# Editing a minibinder against a death-on-curing family toxin

How does a small protein grip a surface where greasy and charged side chains lie side by side? This site, on a type II toxin-antitoxin system death-on-curing family toxin from a Saprospiraceae bacterium, mixes hydrophobic helix faces and an aromatic-bearing loop with acidic and basic residues. A binder has to cover the nonpolar parts without stranding a charge.

Target sequence: MTKKVPSKAVNYPEVEDFEQIVSNLRSMRAEFTEDIPPFETRYAGVLEGILAQIRAEYYGKELYKGVVNKAVWLFYCLIKNHPFFNGNKRVAVVALFDFLKRNVSELYIDEDAILNDLFQMAIRTSESDPAELEQVKRYLKRKIRKFILEF

Starting design, a 73-residue minibinder with three helices: MTERERERRRERAFEIARRAFRAALRLRRRGFPPDEVRDTVADFARDFRDDSDVKDLFAMVLDIVLYAYKDDD

Structure prediction before any mutation:
Amino acid sequence: MTKKVPSKAVNYPEVEDFEQIVSNLRSMRAEFTEDIPPFETRYAGVLEGILAQIRAEYYGKELYKGVVNKAVWLFYCLIKNHPFFNGNKRVAVVALFDFLKRNVSELYIDEDAILNDLFQMAIRTSESDPAELEQVKRYLKRKIRKFILEF
Amino acid sequence: MTERERERRRERAFEIARRAFRAALRLRRRGFPPDEVRDTVADFARDFRDDSDVKDLFAMVLDIVLYAYKDDD
Repeated sequence: MTKKVPSKAVNYPEVEDFEQIVSNLRSMRAEFTEDIPPFETRYAGVLEGILAQIRAEYYGKELYKGVVNKAVWLFYCLIKNHPFFNGNKRVAVVALFDFLKRNVSELYIDEDAILNDLFQMAIRTSESDPAELEQVKRYLKRKIRKFILEF
Repeated sequence: MTERERERRRERAFEIARRAFRAALRLRRRGFPPDEVRDTVADFARDFRDDSDVKDLFAMVLDIVLYAYKDDD
């Protein structure tokens, strides 16, 4: 069966999609999950700024060209810019897959590697020094490419 | 706790979290409700409830299974 080619225009999540993500995480409480405050308590403007950045252009050229680069920046900023009081790593993981599902025809999930890969991506990003930005971006790009089945 | 002991505990936590992930994913694919998936992960996480870094690992197991998981038809 012929696989459908993804749309060329990037499908971006909106603030409302993040409200839904936070709502879902809040409803699924367990002893091992942190308590996440309601979406409306988030730090003003931070999420909106992140969403604007992945769309951003400079002299008519996109700052973050292509789905993978945009996914990298979204994931990085959700963790480093910290739009929510807590749960930012969890939101970043869910938002990453939401963004990829919107923009690629099929995801590859290696069940033996995915947990370790995503956890290490989140920890490496969270613990990184700002001076490591380019190294972290290259690392994240390499890891995120593993989830994409274009070839 | 020594650095080597701390590393062994993390390695054990990952081993258990991988088992939790596979068990939770199996339930999700068989149509079990999210609450039962969560409770299954909680059973695996029982011995790690005092370790804040490891708690994040089990929360991530749950988030991946519920939201990143590719649905069967």

Every structure and every effect on binding here comes from a computer prediction, with nothing measured. Edits always refer to the binder, and each variant is built on, and compared with, the best design so far.

## A42D, D56L and Y67W

Problem: A42, in helix 2, rests on target F32. In helix 3, D56 sits near the like-charged target E34, while Y67 touches target N24, L25 and V94 and hydrogen-bonds to the N24 backbone. What do A42D, D56L and Y67W do?

Solution: The variant is predicted to be advantageous, and all three edits carry forward. L56 lies against target K89, R90 and F119, W67 keeps N24 and V94, and D42 reaches E31 as well as F32. Trading charge repulsion for nonpolar contact at 56 is a plausible reason, though no edit is isolated.

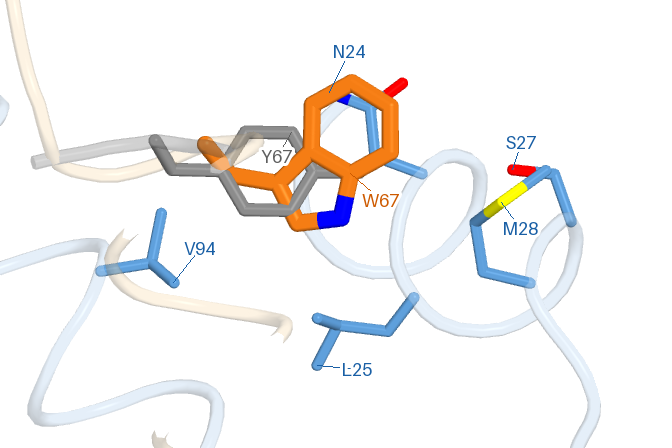
Y67W with target N24, L25, S27, M28 and V94, showing the old side chain in gray, the new in orange and the target's residues in blue. Each close-up shows one of several predicted models, with close polar atoms joined by dashes; the discussion ignores those that don't recur across predictions.

## F21T, R49N and L57V

Problem: F21, in helix 1, contacts target E111 and I114, the loop residue R49 meets target E31, and L57 in helix 3 covers target L115 and F119. How do the smaller side chains of F21T, R49N and L57V fare?

Solution: They are expected to hurt. V57 keeps both partners, but T21 and N49 only graze the target, so thinner packing may be the cost.

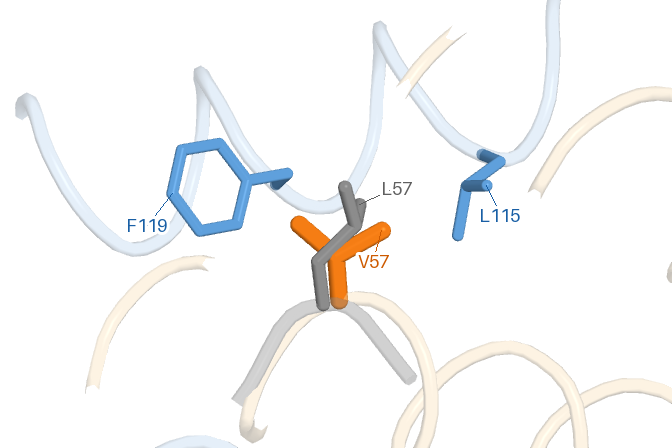
L57V with target L115 and F119.

## R38I, R49A and L56I

Problem: R38, in helix 2, lies on target M28 and A30 and hydrogen-bonds to the R29 backbone. R49 meets target E31, and L56 spans target K89, R90 and F119. What follows from R38I, R49A and L56I?

Solution: A large drop in affinity is predicted. I38 retains the packing but cannot make the hydrogen bond, A49 loses contact, and I56 keeps only target K89. The losses probably add up.

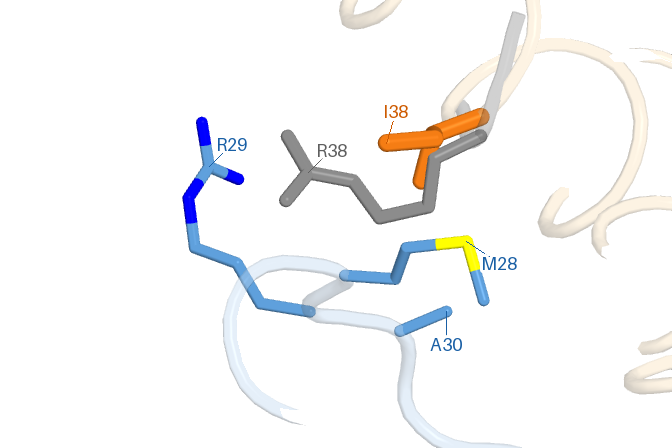
R38I with target M28, R29 and A30.

## R22G, D63S and Y69W

Problem: R22, in helix 1, forms a salt bridge with target D112. In helix 3, D63 forms another with target R90, and Y69 touches target I109. What is the effect of R22G, D63S and Y69W?

Solution: The variant is far inferior by the score. Both salt bridges vanish, and W69 finds no lasting partner. Losing the acid opposite target R90 may matter, although the other edits could share the blame.

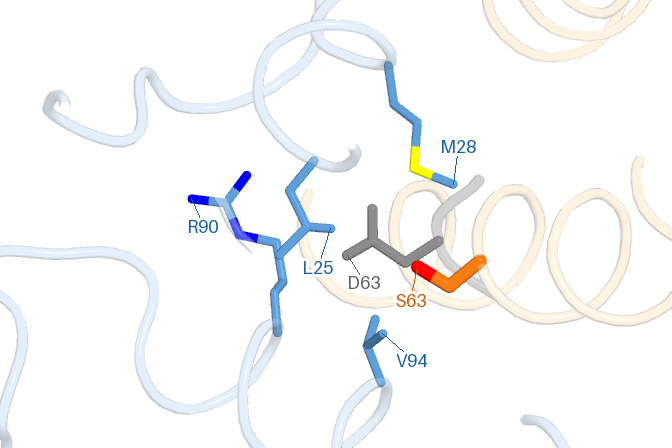
D63S with target L25, M28, R90 and V94.

## R22D, R38Y and V61M

Problem: R22 pairs with target D112, R38 holds the target's M28–A30 loop, and V61 in helix 3 touches target L115. How does the complex respond to R22D, R38Y and V61M?

Solution: These edits are predicted to destabilize it severely. M61 still meets target L115, but Y38 loses the loop and D22 sits near the acidic E111. Repulsion and a looser loop are both likely contributors.

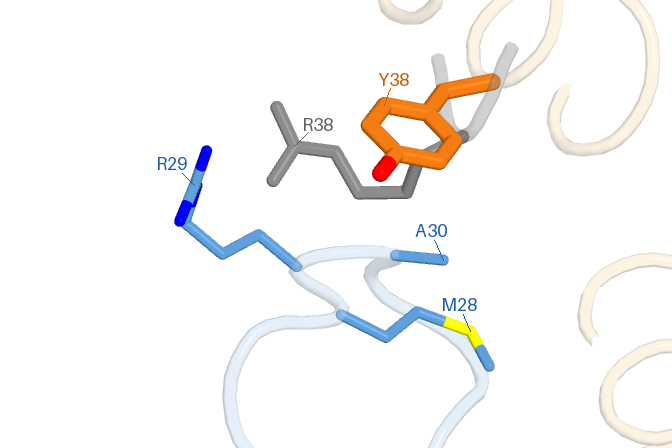
R38Y with target M28, R29 and A30.

## L57E, L62Q and D72S

Problem: Along helix 3, L57 covers target L115 and F119, L62 leans on target F32, and D72 has no stable partner. What comes of L57E, L62Q and D72S?

Solution: The set is predicted to be very damaging. E57 loses target L115, Q62 only brushes M28 and F32, and S72 stays free. Polar groups probably give up their water here with little in return.

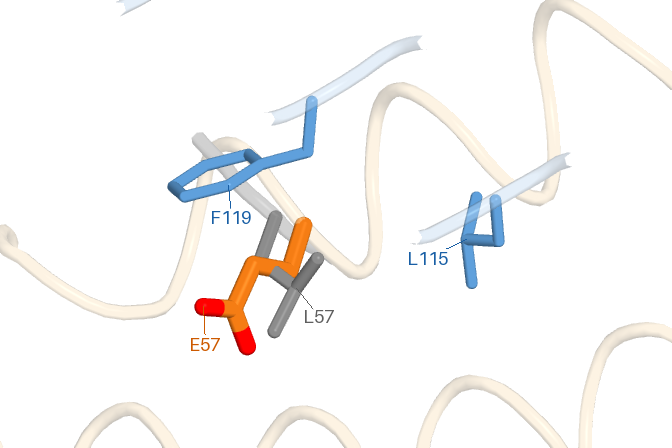
L57E with target L115 and F119.

## F21L, R38S and L56F

Problem: F21 contacts target E111 and I114, R38 grips the target's M28–A30 loop, and L56 meets target K89, R90 and F119. Do F21L, R38S and L56F help or hurt?

Solution: They are expected to hurt badly. F56 adds target A122, but L21 shifts to L115 and S38 scarcely reaches the loop. Each replacement of R38 has come with a large setback, which suggests that its length and hydrogen-bonding tip suit this spot.

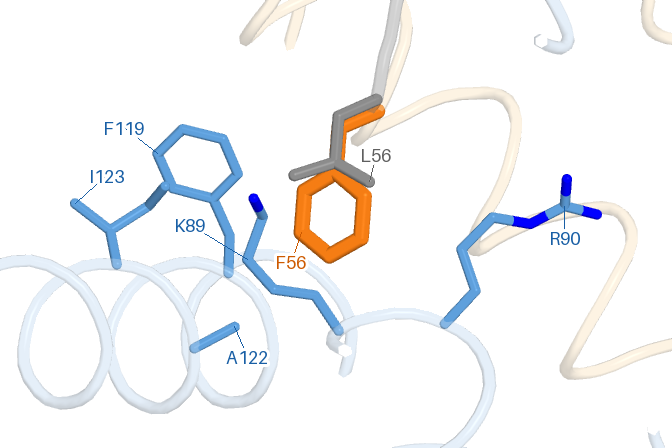
L56F with target K89, R90, F119, A122 and I123.

## F58L, M60E and W67Y

Problem: In helix 3, F58 rests on target F32, M60 on target V93 and F119, and W67 on target N24 and V94. What happens with F58L, M60E and W67Y?

Solution: The variant is expected to reduce affinity sharply. L58 keeps target F32, and Y67 hydrogen-bonds to S27 and the N24 backbone. E60 loses target V93 and puts a charge against F119, making it the likeliest culprit.

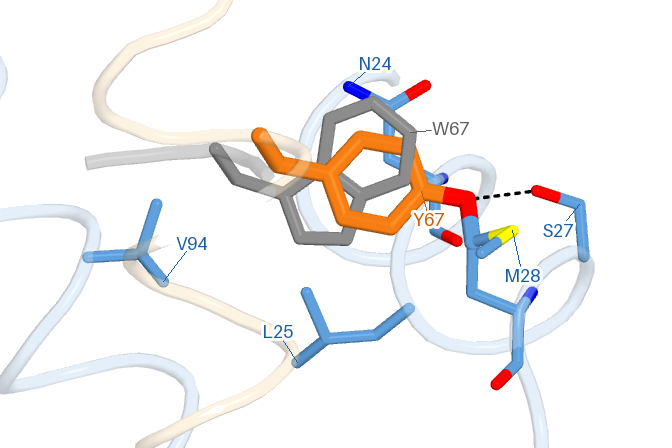
W67Y with target N24, L25, S27, M28 and V94.

## F58Y, L66F and K70V

Problem: F58 touches target F32. Farther along helix 3, L66 contacts target M28 and K70 grazes target K101. Where do F58Y, L66F and K70V leave the design?

Solution: They are predicted to be tolerated, with little change, and are not carried forward. Each new residue keeps its predecessor's partner, suggesting room for these aromatic rings at 58 and 66.

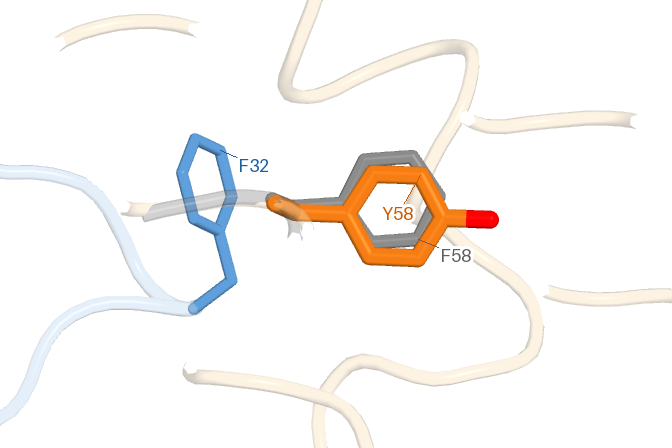
F58Y with target F32.

## F58I, L62Y and Y69E

Problem: F58 and L62 both press on target F32, while Y69 touches target I109. What do F58I, L62Y and Y69E bring?

Solution: The prediction is a strongly destabilized complex. I58 hardly reaches target F32, Y62 moves to M28, and E69 loses contact. Binder V41 also lets go of target F32, so the packing around that ring seems to come apart.

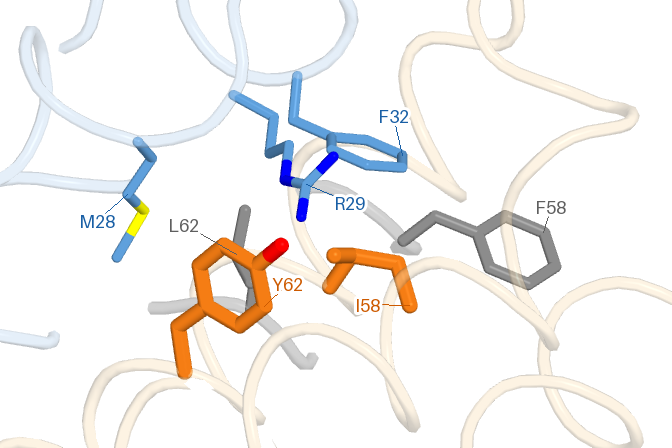
L62Y and F58I with target M28, R29 and F32.

## F14L, M60F and A68M

Problem: F14, in helix 1, touches target N116 and F119. In helix 3, M60 contacts target V93 and F119, and A68 sits on target F97. How do F14L, M60F and A68M compare?

Solution: This variant is expected to enhance affinity and becomes the best design so far, keeping all three edits. F60 reaches target K89, R90, V93, L118, F119 and A122. L14 meets target L115 and N116, M68 just brushes I109, and binder W67 now lies on F97. A ring filling the space between the target's helices may explain the gain, though the edits arrive together.

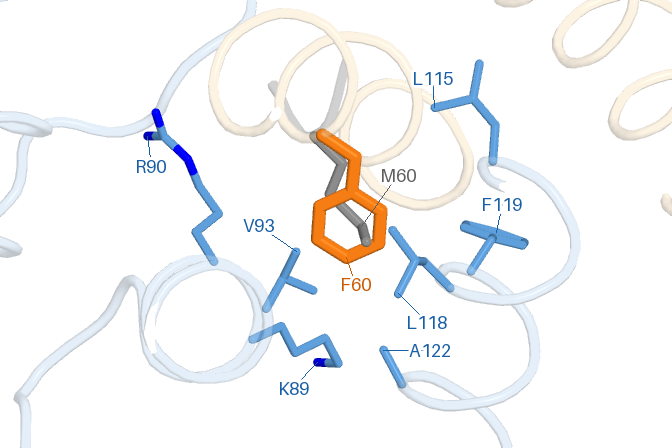
M60F with target K89, R90, V93, L115, L118, F119 and A122.

## D42S, K55R and D71A

Problem: D42 and helix 3's K55 both touch target F32, and D71, near the binder's end, forms a salt bridge with target K101. What changes with D42S, K55R and D71A?

Solution: The predicted effect is about neutral, so the best design so far stands. S42 and R55 keep target F32, and R55 adds a hydrogen bond to its backbone. A71 loses the salt bridge, which is either minor or offset by that bond.

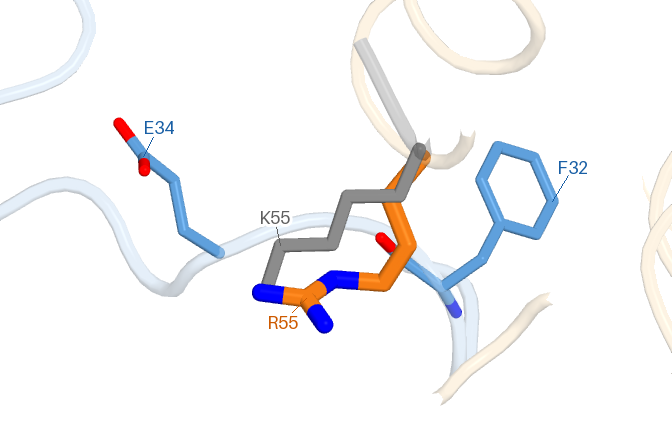
K55R with target F32 and E34.

## R18H, R22G and V41I

Problem: In helix 1, R18 hydrogen-bonds to the backbone of target D112, and R22 pairs with its side chain. V41, in helix 2, touches target F32. What is the result of R18H, R22G and V41I?

Solution: The variant is roughly level by the score and is not adopted. H18 settles on target L115, I41 keeps F32, and G22 makes no contact. The links to target D112 look dispensable here, hinting that the earlier R22G variant suffered mainly from D63S or Y69W.

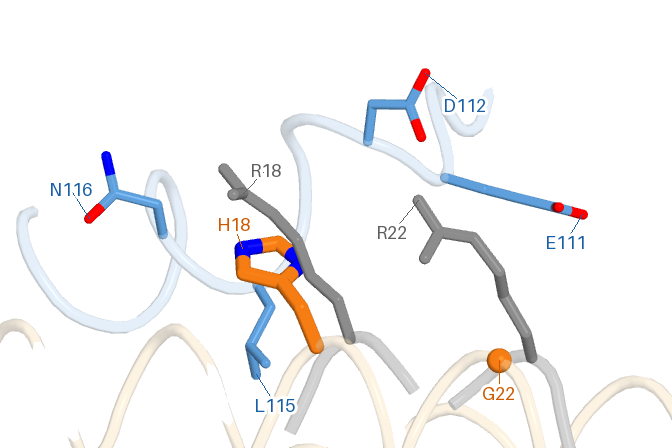
R18H and R22G with target E111, D112, L115 and N116.

## R10E, A17L and L66P

Problem: In helix 1, R10 lies on target F119 and A17 grazes target L115, while L66 contacts target M28. How do R10E, A17L and L66P turn out?

Solution: Together they are predicted to be damaging. L17 gains a firmer hold on target L115, but binder L14 loses L115 and N116, and both E10 and P66 leave the interface. Proline may also distort helix 3.

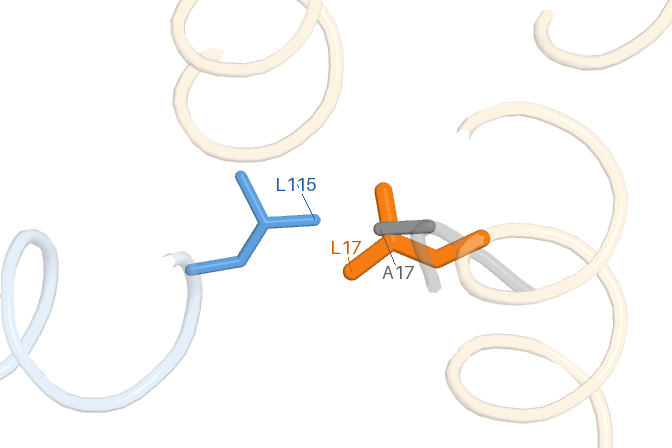
A17L with target L115.

## L56D, W67Y and K70P

Problem: L56 touches target K89 and F119. W67 now lies against target F97, K101 and L107 and hydrogen-bonds to D98, while K70 skims target Q20 and N24. What do L56D, W67Y and K70P do to the complex?

Solution: They are predicted to destabilize it. D56 again sits near the like-charged target E34, Y67 returns to N24 and L25, and P70 makes no lasting contact. This fits a preference for L56 and W67, although the proline could also contribute.

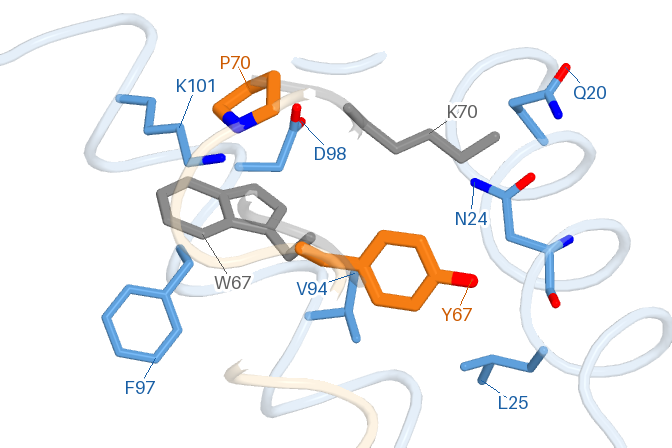
W67Y and K70P with target Q20, N24, L25, V94, F97, D98 and K101.

## L25M, D35Q and F60V

Problem: L25, in helix 1, contacts target E111, and D35, in helix 2, grazes target M28. F60 sits among target K89, R90, V93, L118, F119 and A122. What is the outcome of L25M, D35Q and F60V?

Solution: The variant is expected to hurt greatly. M25 and Q35 make only glancing contact, and V60 keeps just target V93 and L118. Valine probably leaves much of this pocket empty.

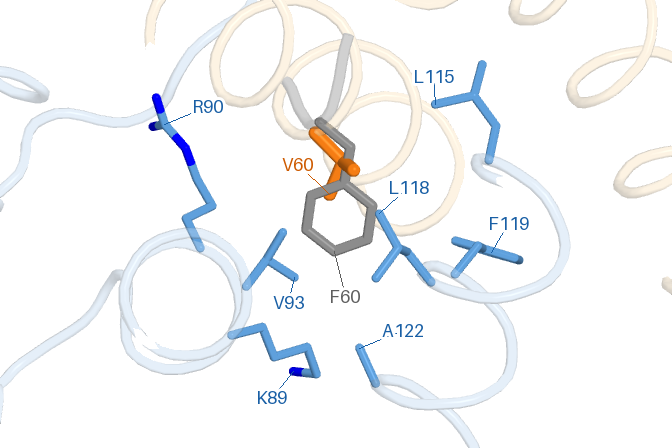
F60V with target K89, R90, V93, L115, L118, F119 and A122.

## What the target wants from a binder

The best design overall carries F14L, A42D, D56L, M60F, Y67W and A68M. It is superior to the start by the score, and its interface is modelled with confidence.

Final sequence: MTERERERRRERALEIARRAFRAALRLRRRGFPPDEVRDTVDDFARDFRDDSDVKLLFAFVLDIVLWMYKDDD

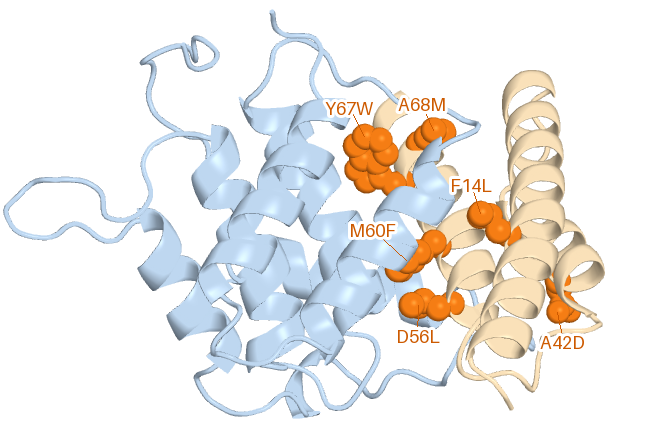
The whole final complex, with the target in pale blue, the binder in pale orange and side chains that differ from the start as orange spheres.

The predictions favor a largely nonpolar helix 3, though every preference is inferred from grouped edits. Binder position 60 suits a large hydrophobic side chain, with phenylalanine reaching target V93, L118, F119 and A122. Leucines at 56 and 57 cover target F119, and tryptophan at 67 lies against target F97. Target F32 is best surrounded by an aromatic at 58, leucine at 62 and valine or isoleucine at 41.

Around that core, the predictions favor F21 against target I114, R38 on the target's M28–A30 loop and D63 opposite target R90. The binder's links to target D112 and K101 appear more negotiable. Avoid acids at 56, 57 and 60, a polar residue at 62, small side chains at 21, 38 and 60, and proline in helix 3.